User: Here is a nanobody designed against a PqqD family protein from Vagococcus.

Target: MTTDDAQFLERVYKLSDNLHYDVAANQVTVYKSQNHWLQKLFRKLHVNIPEETKVMLDEYGSFVFQQIDGKKTVKEIGALLAQEQEEAAVHLYERLIIYLHHLETEENWLILVANPARQEHRSH

Starting binder: QVQLVESGGGLVQPGGSLRLSCVASGFTLDFSEVNWFRQAPGKEREFVAGVMIPRNYIYYADSVKGRFTVSRDDAKNTVYLQMNSLKPEDTGVYYCKRSNLFVAQSLWGQGTQVTVSS

Structure prediction before any mutation:
Amino acid sequence: MTTDDAQFLERVYKLSDNLHYDVAANQVTVYKSQNHWLQKLFRKLHVNIPEETKVMLDEYGSFVFQQIDGKKTVKEIGALLAQEQEEAAVHLYERLIIYLHHLETEENWLILVANPARQEHRSH
Amino acid sequence: QVQLVESGGGLVQPGGSLRLSCVASGFTLDFSEVNWFRQAPGKEREFVAGVMIPRNYIYYADSVKGRFTVSRDDAKNTVYLQMNSLKPEDTGVYYCKRSNLFVAQSLWGQGTQVTVSS
């Protein structure tokens, strides 16, 4: 945990392959699936319920989300964000760590592509 | 109901202390940024201090650093602002704000009055 915090800025993420989202006017909306067994039950009973829940990201979240490309480090994404929004520069990397960690571990929107702590096993 | 309720404000002499509470109801303060703001009459609302949960990154405006302390009690779902060495310039209505770090929503409390009079 603490070691991962020290290395977090060097991580590279990509978006999950199954993530359903759209981008309109630089705002990201992510569509989360409802509980599939409840959906199937209600559909058999001819009850119409939404299959997906919308999550609209704010300006900060939308910008960061759009920079996640499987190539940029968290640190590089932070540098881009600081250029775009002066207010975002306040406690920038703390905010990024919490945001991206949450998206990876609780939402499963991200896949870790590179982790420098694991690179020590590469050939000389 | 989903809400934040501030309490602990009051009238105090310069150099005095107060502790404000921000209690969350109807949701848990997980993966949140909780910030304290204040607004004096006729002035813009200004940032005072904040904490990012769960990693406990805490930060302060320069005007209060060294005098104010943010803490939290997860069992009570509460964030505190301990205000020491209060000055007349600290007078205003104090608000807490909860932001979810990845959605276009935030929640404000209704505020608690702090008055520091000489």

How does it sit?

Advisor: The structures and binding effects described here are all computed predictions, not experimental findings. Numbering is sequential along each chain, with no antibody scheme.

The binder lies mainly against a target helix. In CDR1, Phe31 touches target His102 and Glu33 forms a salt bridge with target Arg95. In CDR2, Met52, Tyr57 and Tyr59 cover the helix around target His91, Glu94 and Ile98, while Arg55 pairs with target Asp5. In CDR3, Leu101 and Phe102 meet the same helix, and Ala104 makes a backbone hydrogen bond with target Met56, on a strand.

User: What happens with Tyr57Asn and Ala104Ser together?

Advisor: Tyr57 rests on target Glu94 and Ile98, and Ala104 touches target Asp58 besides bonding to Met56. The pair is predicted to be damaging. No reliable pose emerges, and neither mutation can be blamed alone.

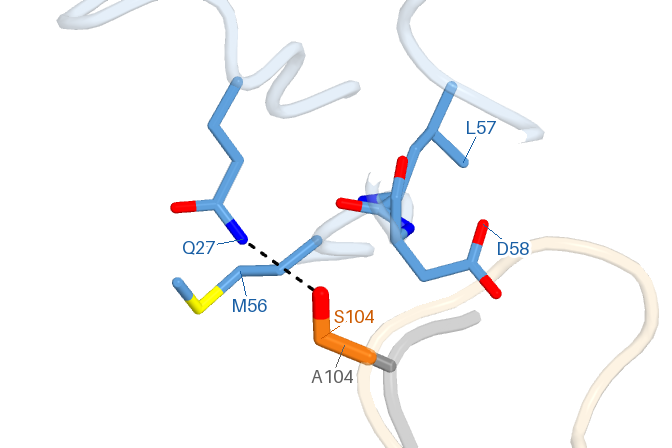
Ala104Ser is shown near target Gln27, Met56 and Asp58, with the old side chain gray, the new one orange and target residues blue. Throughout, dashed lines are the polar contacts of just the one model drawn; the text follows the consensus of the predictions, so the two can differ.

User: And Glu33Asp, at the salt bridge with target Arg95?

Advisor: Predicted affinity falls. The variant's placement is uncertain, but since aspartate keeps the charge, its shorter reach may be the problem.

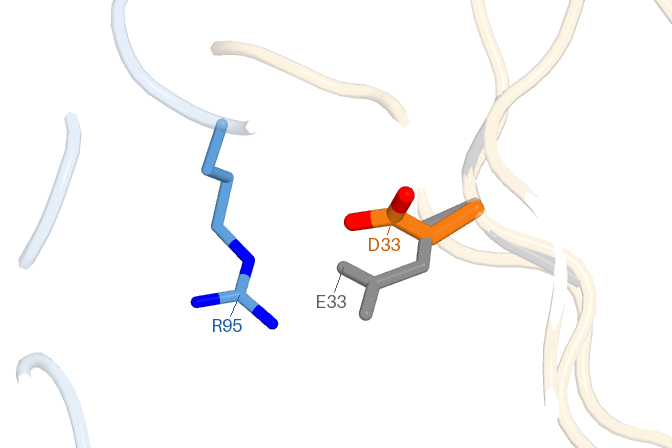
Glu33Asp is laid onto the earlier pose beside target Arg95.

User: What about Ala104Pro, where the backbone bonds to target Met56?

Advisor: It is predicted to be damaging. There is no dependable structure, though proline lacks a backbone NH and restricts the loop, either of which could upset pairing with the strand.

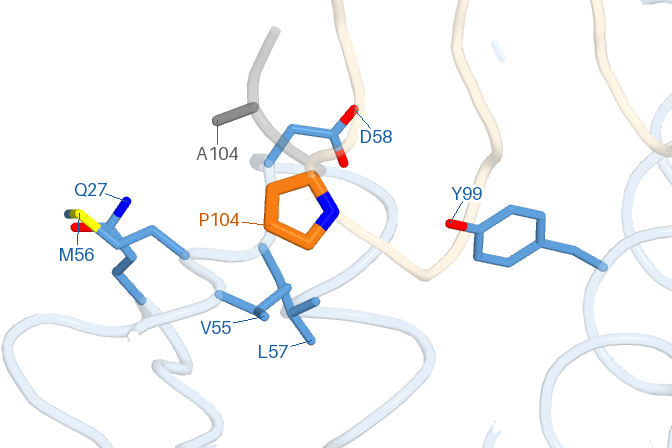
Ala104Pro appears with target Val55, Met56, Leu57 and Asp58.

User: How do Arg55Lys and Tyr57Lys fare?

Advisor: Arg55 pairs with target Asp5 and touches Ile97 and Ile98, while Tyr57 covers target Glu94 and Ile98. Modelled affinity falls, and the pose is unresolved. Lysines may be poor substitutes for these broad, flat groups.

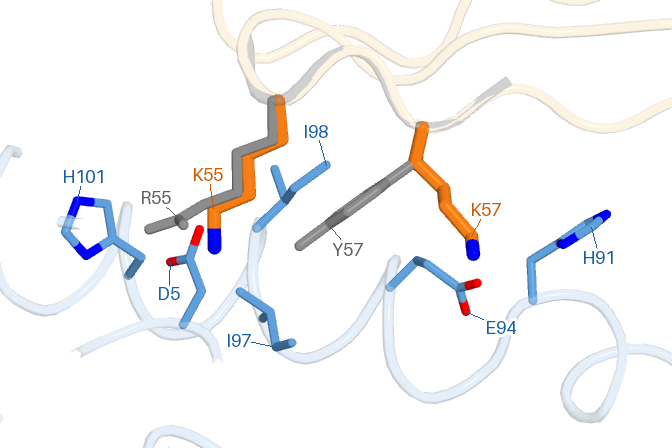
Arg55Lys and Tyr57Lys are laid onto the earlier pose near target Asp5, Glu94 and Ile98.

User: Met52 touches target His91, Glu94, Arg95 and Ile98. What does Met52Ile do?

Advisor: It is predicted to be tolerated, with no real gain, so the starting design remains the incumbent. Isoleucine keeps only the contact with target Arg95, suggesting that the others are dispensable in this setting.

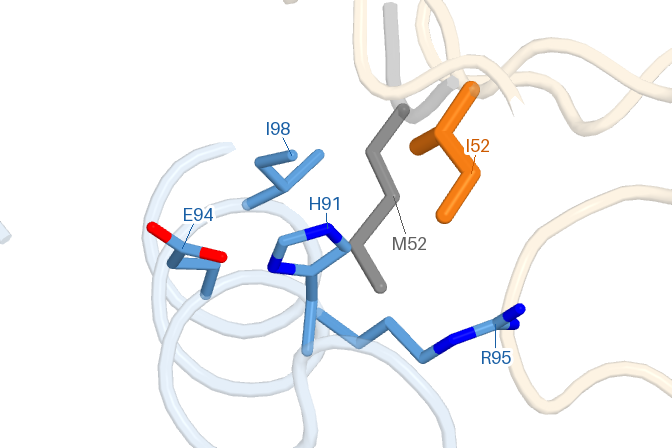
Met52Ile is shown with target His91, Glu94, Arg95 and Ile98.

User: Suppose Phe31Leu, Glu33Leu and Met52Ala come together?

Advisor: The original residues line the target helix from His91 to His102 and include the bridge to Arg95. Predicted affinity drops, with no trustworthy pose. Losing the charge and shrinking two hydrophobic side chains could each contribute.

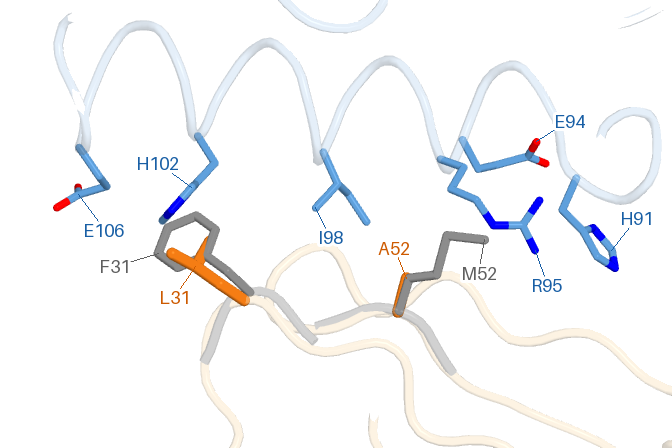
Met52Ala and Phe31Leu are laid onto the earlier pose near target His91, Arg95 and His102.

User: What of Arg55Ala, Tyr57Trp and Tyr59Val?

Advisor: Arg55 pairs with target Asp5, and the tyrosines lean on target His91, Glu94 and Ile98. This variant is predicted to be damaging. It cannot be placed with confidence; alanine cannot form the salt bridge, but the tyrosine replacements may matter too.

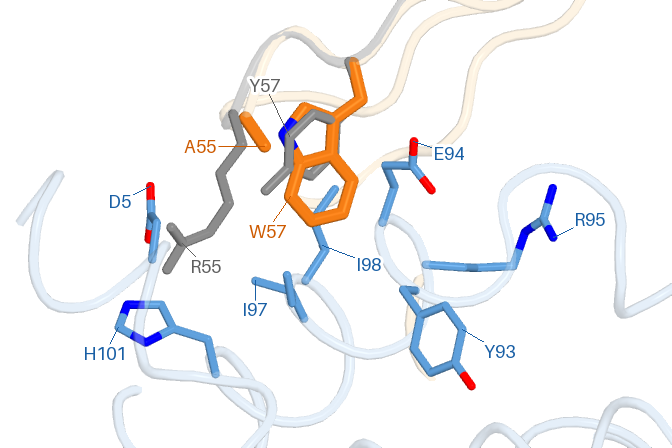
Tyr57Trp and Arg55Ala are laid onto the earlier pose near target Asp5, Glu94 and Ile98.

User: And Leu101Ile with Ala104Asp?

Advisor: Leu101 sits against target Arg95 and Ile98, and Ala104 against target Met56 and Asp58. Predicted affinity rises sharply, making this variant the incumbent. Ile101 keeps the same partners. Asp104 retains the backbone bond, packs against target Met56 and adds a hydrogen bond to target Gln27. Firmer attachment to the strands is a plausible reason, although neither mutation is tested alone.

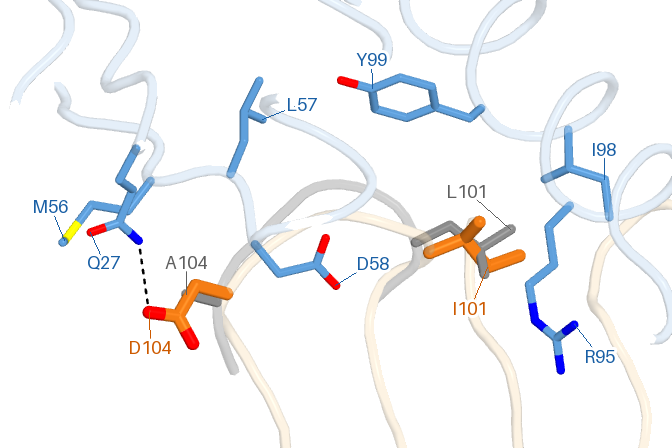
Ala104Asp and Leu101Ile appear with target Gln27, Met56, Arg95 and Ile98.

User: What does Phe102Gly do from there?

Advisor: In the incumbent, Phe102 lies among target Tyr60, Gly61, Leu81, Arg95, Leu96 and Tyr99, its backbone bonded to target Asp58. The mutation is predicted to be advantageous and is carried forward. Glycine keeps only the backbone bond. Phe31 gains contact with target His101 and Glu106, while Asp104 loses its bond to target Gln27. The contacts do not readily explain the gain; perhaps the loop settles with less strain.

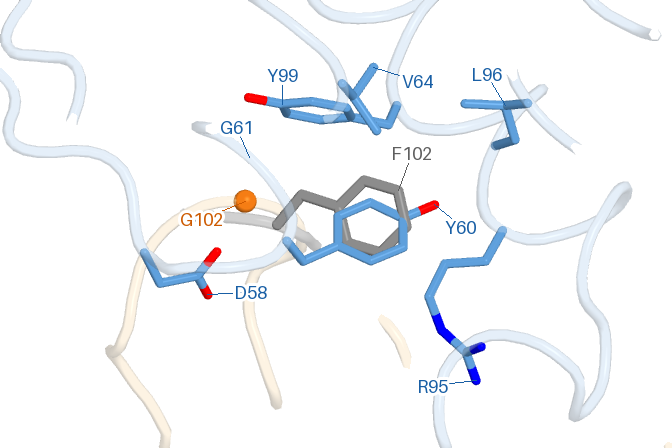
Phe102Gly is shown with target Asp58, Tyr60, Leu96 and Tyr99.

User: Arg55 still meets target Asp5, Ile97 and Ile98. How about Arg55Asn?

Advisor: Computed affinity falls. Asparagine touches only target Ile98, and the missing salt bridge is the likely cost.

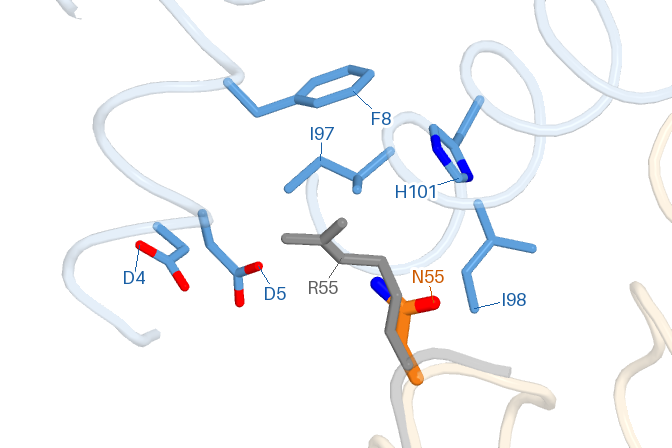
Arg55Asn appears near target Asp5, Ile97 and Ile98.

User: And Met52Leu, with methionine now against target His91, Glu94 and Arg95?

Advisor: That is predicted to be severely damaging. Leucine touches target Arg95 and Ile98, Phe31 changes partners, and Glu33 loses its packing against target Arg95. Isoleucine also shed contacts yet was tolerated in the starting design, so the cause may be disturbed neighbors or the changed background.

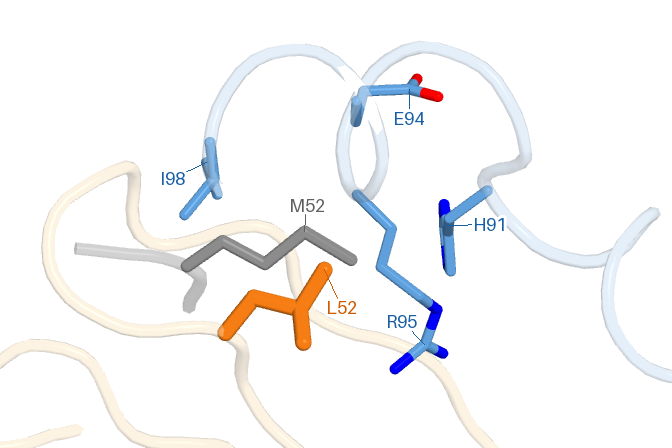
Met52Leu is shown with target His91, Glu94, Arg95 and Ile98.

User: Binder Asn100 has no steady partner. What does Asn100Arg bring?

Advisor: Predicted affinity is essentially unchanged, and the incumbent stays. Arginine only grazes target His102, probably too lightly to matter.

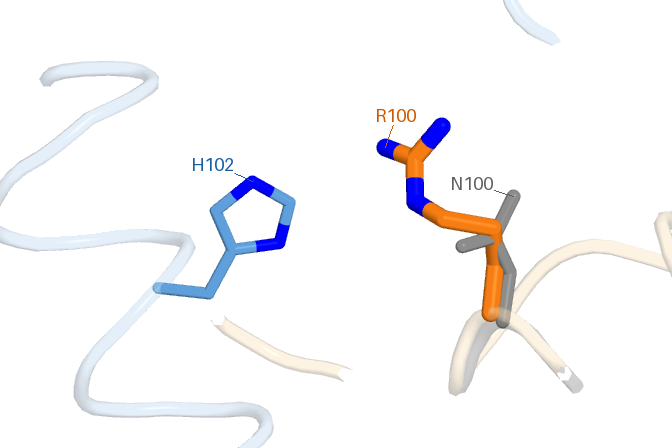
Asn100Arg appears beside target His102.

User: What about Arg55Thr, at the pairing with target Asp5?

Advisor: A steep fall in affinity is predicted. Threonine keeps only target Ile98, and Tyr57 also loses packing against target Asp5 and Ile98. That knock-on loss may explain why it fares worse than asparagine.

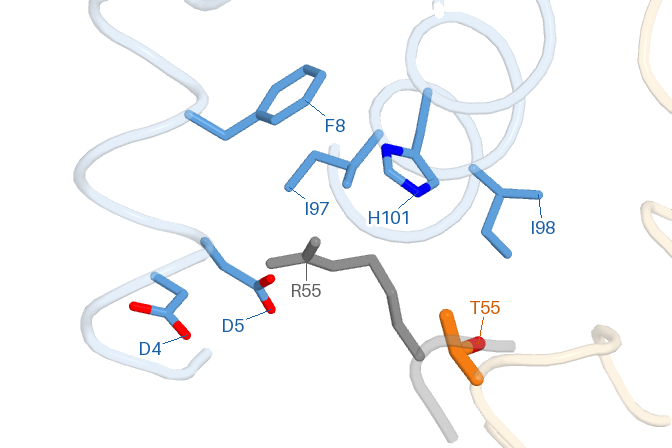
Arg55Thr is shown near target Asp5, Ile97 and Ile98.

User: How does Met52Phe do with the reversions Ile101Leu and Gly102Phe?

Advisor: Met52 touches target His91, Glu94 and Arg95; Ile101 meets target Tyr60, Arg95, Ile98 and Tyr99; and Gly102 bonds to target Asp58. The combination is predicted to be highly damaging. Phe52 trades target His91 and Glu94 for Ile98, Leu101 loses target Tyr60, and Phe102 packs against target Tyr60, Gly61 and Tyr99. The shifts resemble those of Met52Leu, and undoing the glycine probably adds to the cost.

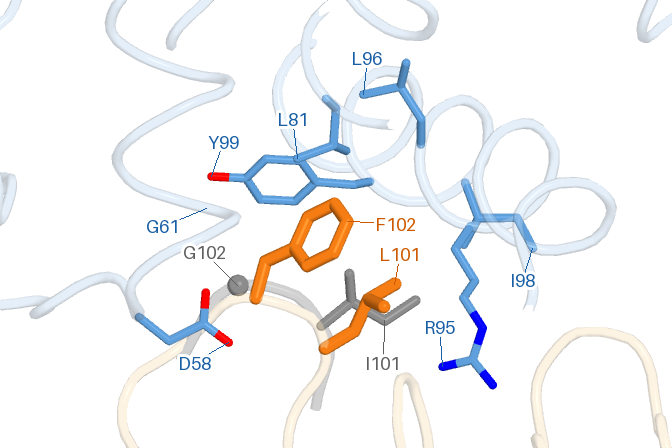
Gly102Phe and Ile101Leu appear with target Asp58, Arg95, Ile98 and Tyr99.

User: And Tyr57Arg, Tyr59Arg and Gly102Leu?

Advisor: Tyr57 now hydrogen-bonds to target Asp5 and touches Glu94 and Ile98, Tyr59 rests on target His91, and Gly102 holds target Asp58. Modelled affinity falls a long way, and the binder adopts a different pose. Neither arginine finds a stable partner, while Leu102 touches target Tyr60, Leu96 and Tyr99 without the backbone bond. Losing anchors in both loops may be responsible.

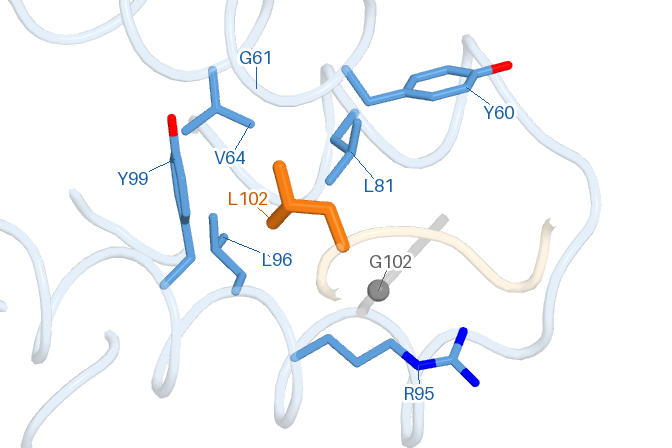
Gly102Leu is shown near target Tyr60, Leu96 and Tyr99, with the old binder laid onto the new pose.

User: What happens with Tyr57Ser, Ser99His and Val103Tyr?

Advisor: Tyr57 has the contacts just described, Ser99 has no consistent partner, and Val103 touches target Leu57 and makes a backbone hydrogen bond to target Asp58. This variant is predicted to be advantageous and becomes the incumbent. Ser57 hydrogen-bonds to target His91, and His99 to target Asp58. Tyr103 spreads across target Val55, Leu57, His102 and Leu103 and hydrogen-bonds to target Glu107. A ring tipped with a hydroxyl seems suited to that greasy patch with a polar rim, but the credit cannot be divided among the mutations.

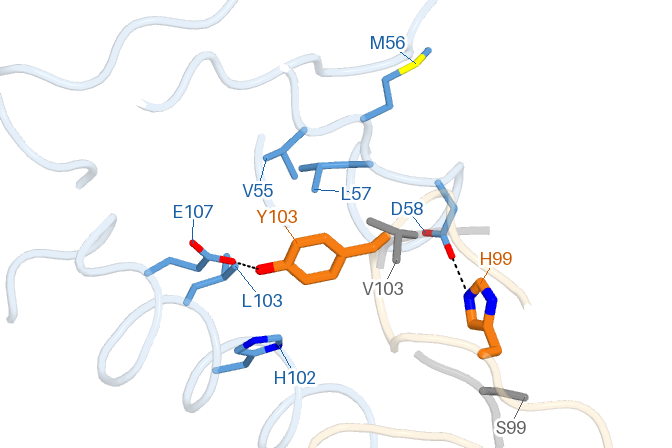
Val103Tyr and Ser99His appear with target Val55, Leu57, Asp58 and Glu107.

User: Met52 now touches target His91, Arg95 and Ile98. What about Met52Glu?

Advisor: Predicted affinity falls, despite a new salt bridge to target Arg95. That arginine already pairs with binder Glu33, so another carboxylate may crowd like charges and fail to repay the cost of shedding water.

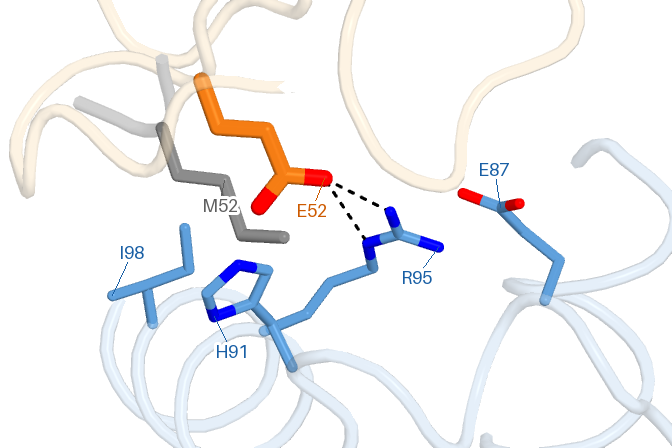
Met52Glu is shown with target His91, Arg95 and Ile98.

User: And Met52Ile, Gly102Phe and Asp104Ala?

Advisor: Met52 lies on the helix as before, Gly102 bonds to target Asp58, and Asp104 bonds to target Gln27 again while lying along Met56, Leu57 and Asp58. The variant is predicted to be strongly damaging. Ala104 keeps only target Met56, Ile52 loses target Ile98, and Ser57 loses its bond to target His91, although Phe102 adds packing around target Tyr60 and Tyr99. The lost hydrogen bonds and the restored ring may both contribute.

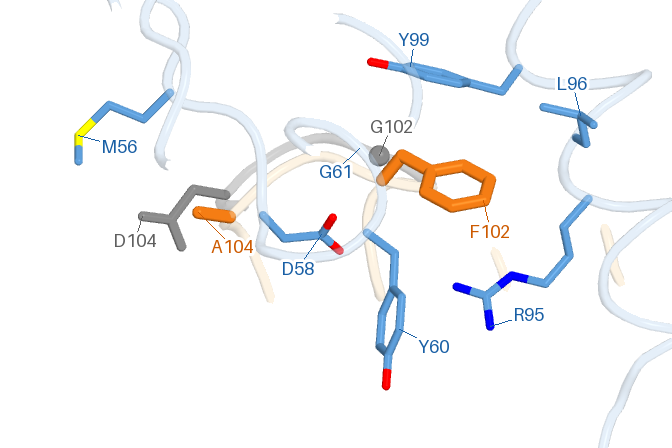
Gly102Phe and Asp104Ala appear with target Met56, Asp58, Tyr60 and Tyr99.

User: Which design comes out best overall?

Advisor: The incumbent carrying Tyr57Ser, Ser99His, Leu101Ile, Phe102Gly, Val103Tyr and Ala104Asp. Its predicted affinity is far above the starting design's, and its interface is modelled with confidence.

Final binder: QVQLVESGGGLVQPGGSLRLSCVASGFTLDFSEVNWFRQAPGKEREFVAGVMIPRNSIYYADSVKGRFTVSRDDAKNTVYLQMNSLKPEDTGVYYCKRHNIGYDQSLWGQGTQVTVSS

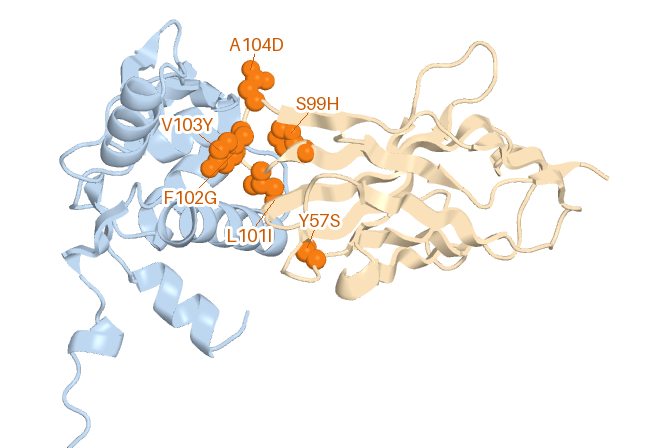
The final complex shows the target in pale blue and the binder in pale orange, with side chains that differ from the start as orange spheres.

User: So what does this target want from a binder?

Advisor: The predictions favor holding the helix and the neighboring strands together. On the helix side, they favor long charged side chains, with binder Glu33 reaching target Arg95 and binder Arg55 reaching target Asp5, plus a flexible, hydrophobic Met52. Binder Phe31 and Tyr59 supply aromatic contacts, though neither is tested alone.

In CDR3, they favor glycine at 102 and backbone bonds to target Met56 and Asp58. Other preferences rest on grouped mutations: a branched Ile101 against the helix, Asp104 bonding to target Gln27, Tyr103 spanning strand and helix, and polar Ser57 and His99 bonding to target His91 and Asp58.

They argue against shortening binder Glu33, short neutral residues at 55, leucine or glutamate at 52, proline at 104 and bulk at 102. Extra packing or another salt bridge does not by itself raise predicted affinity here.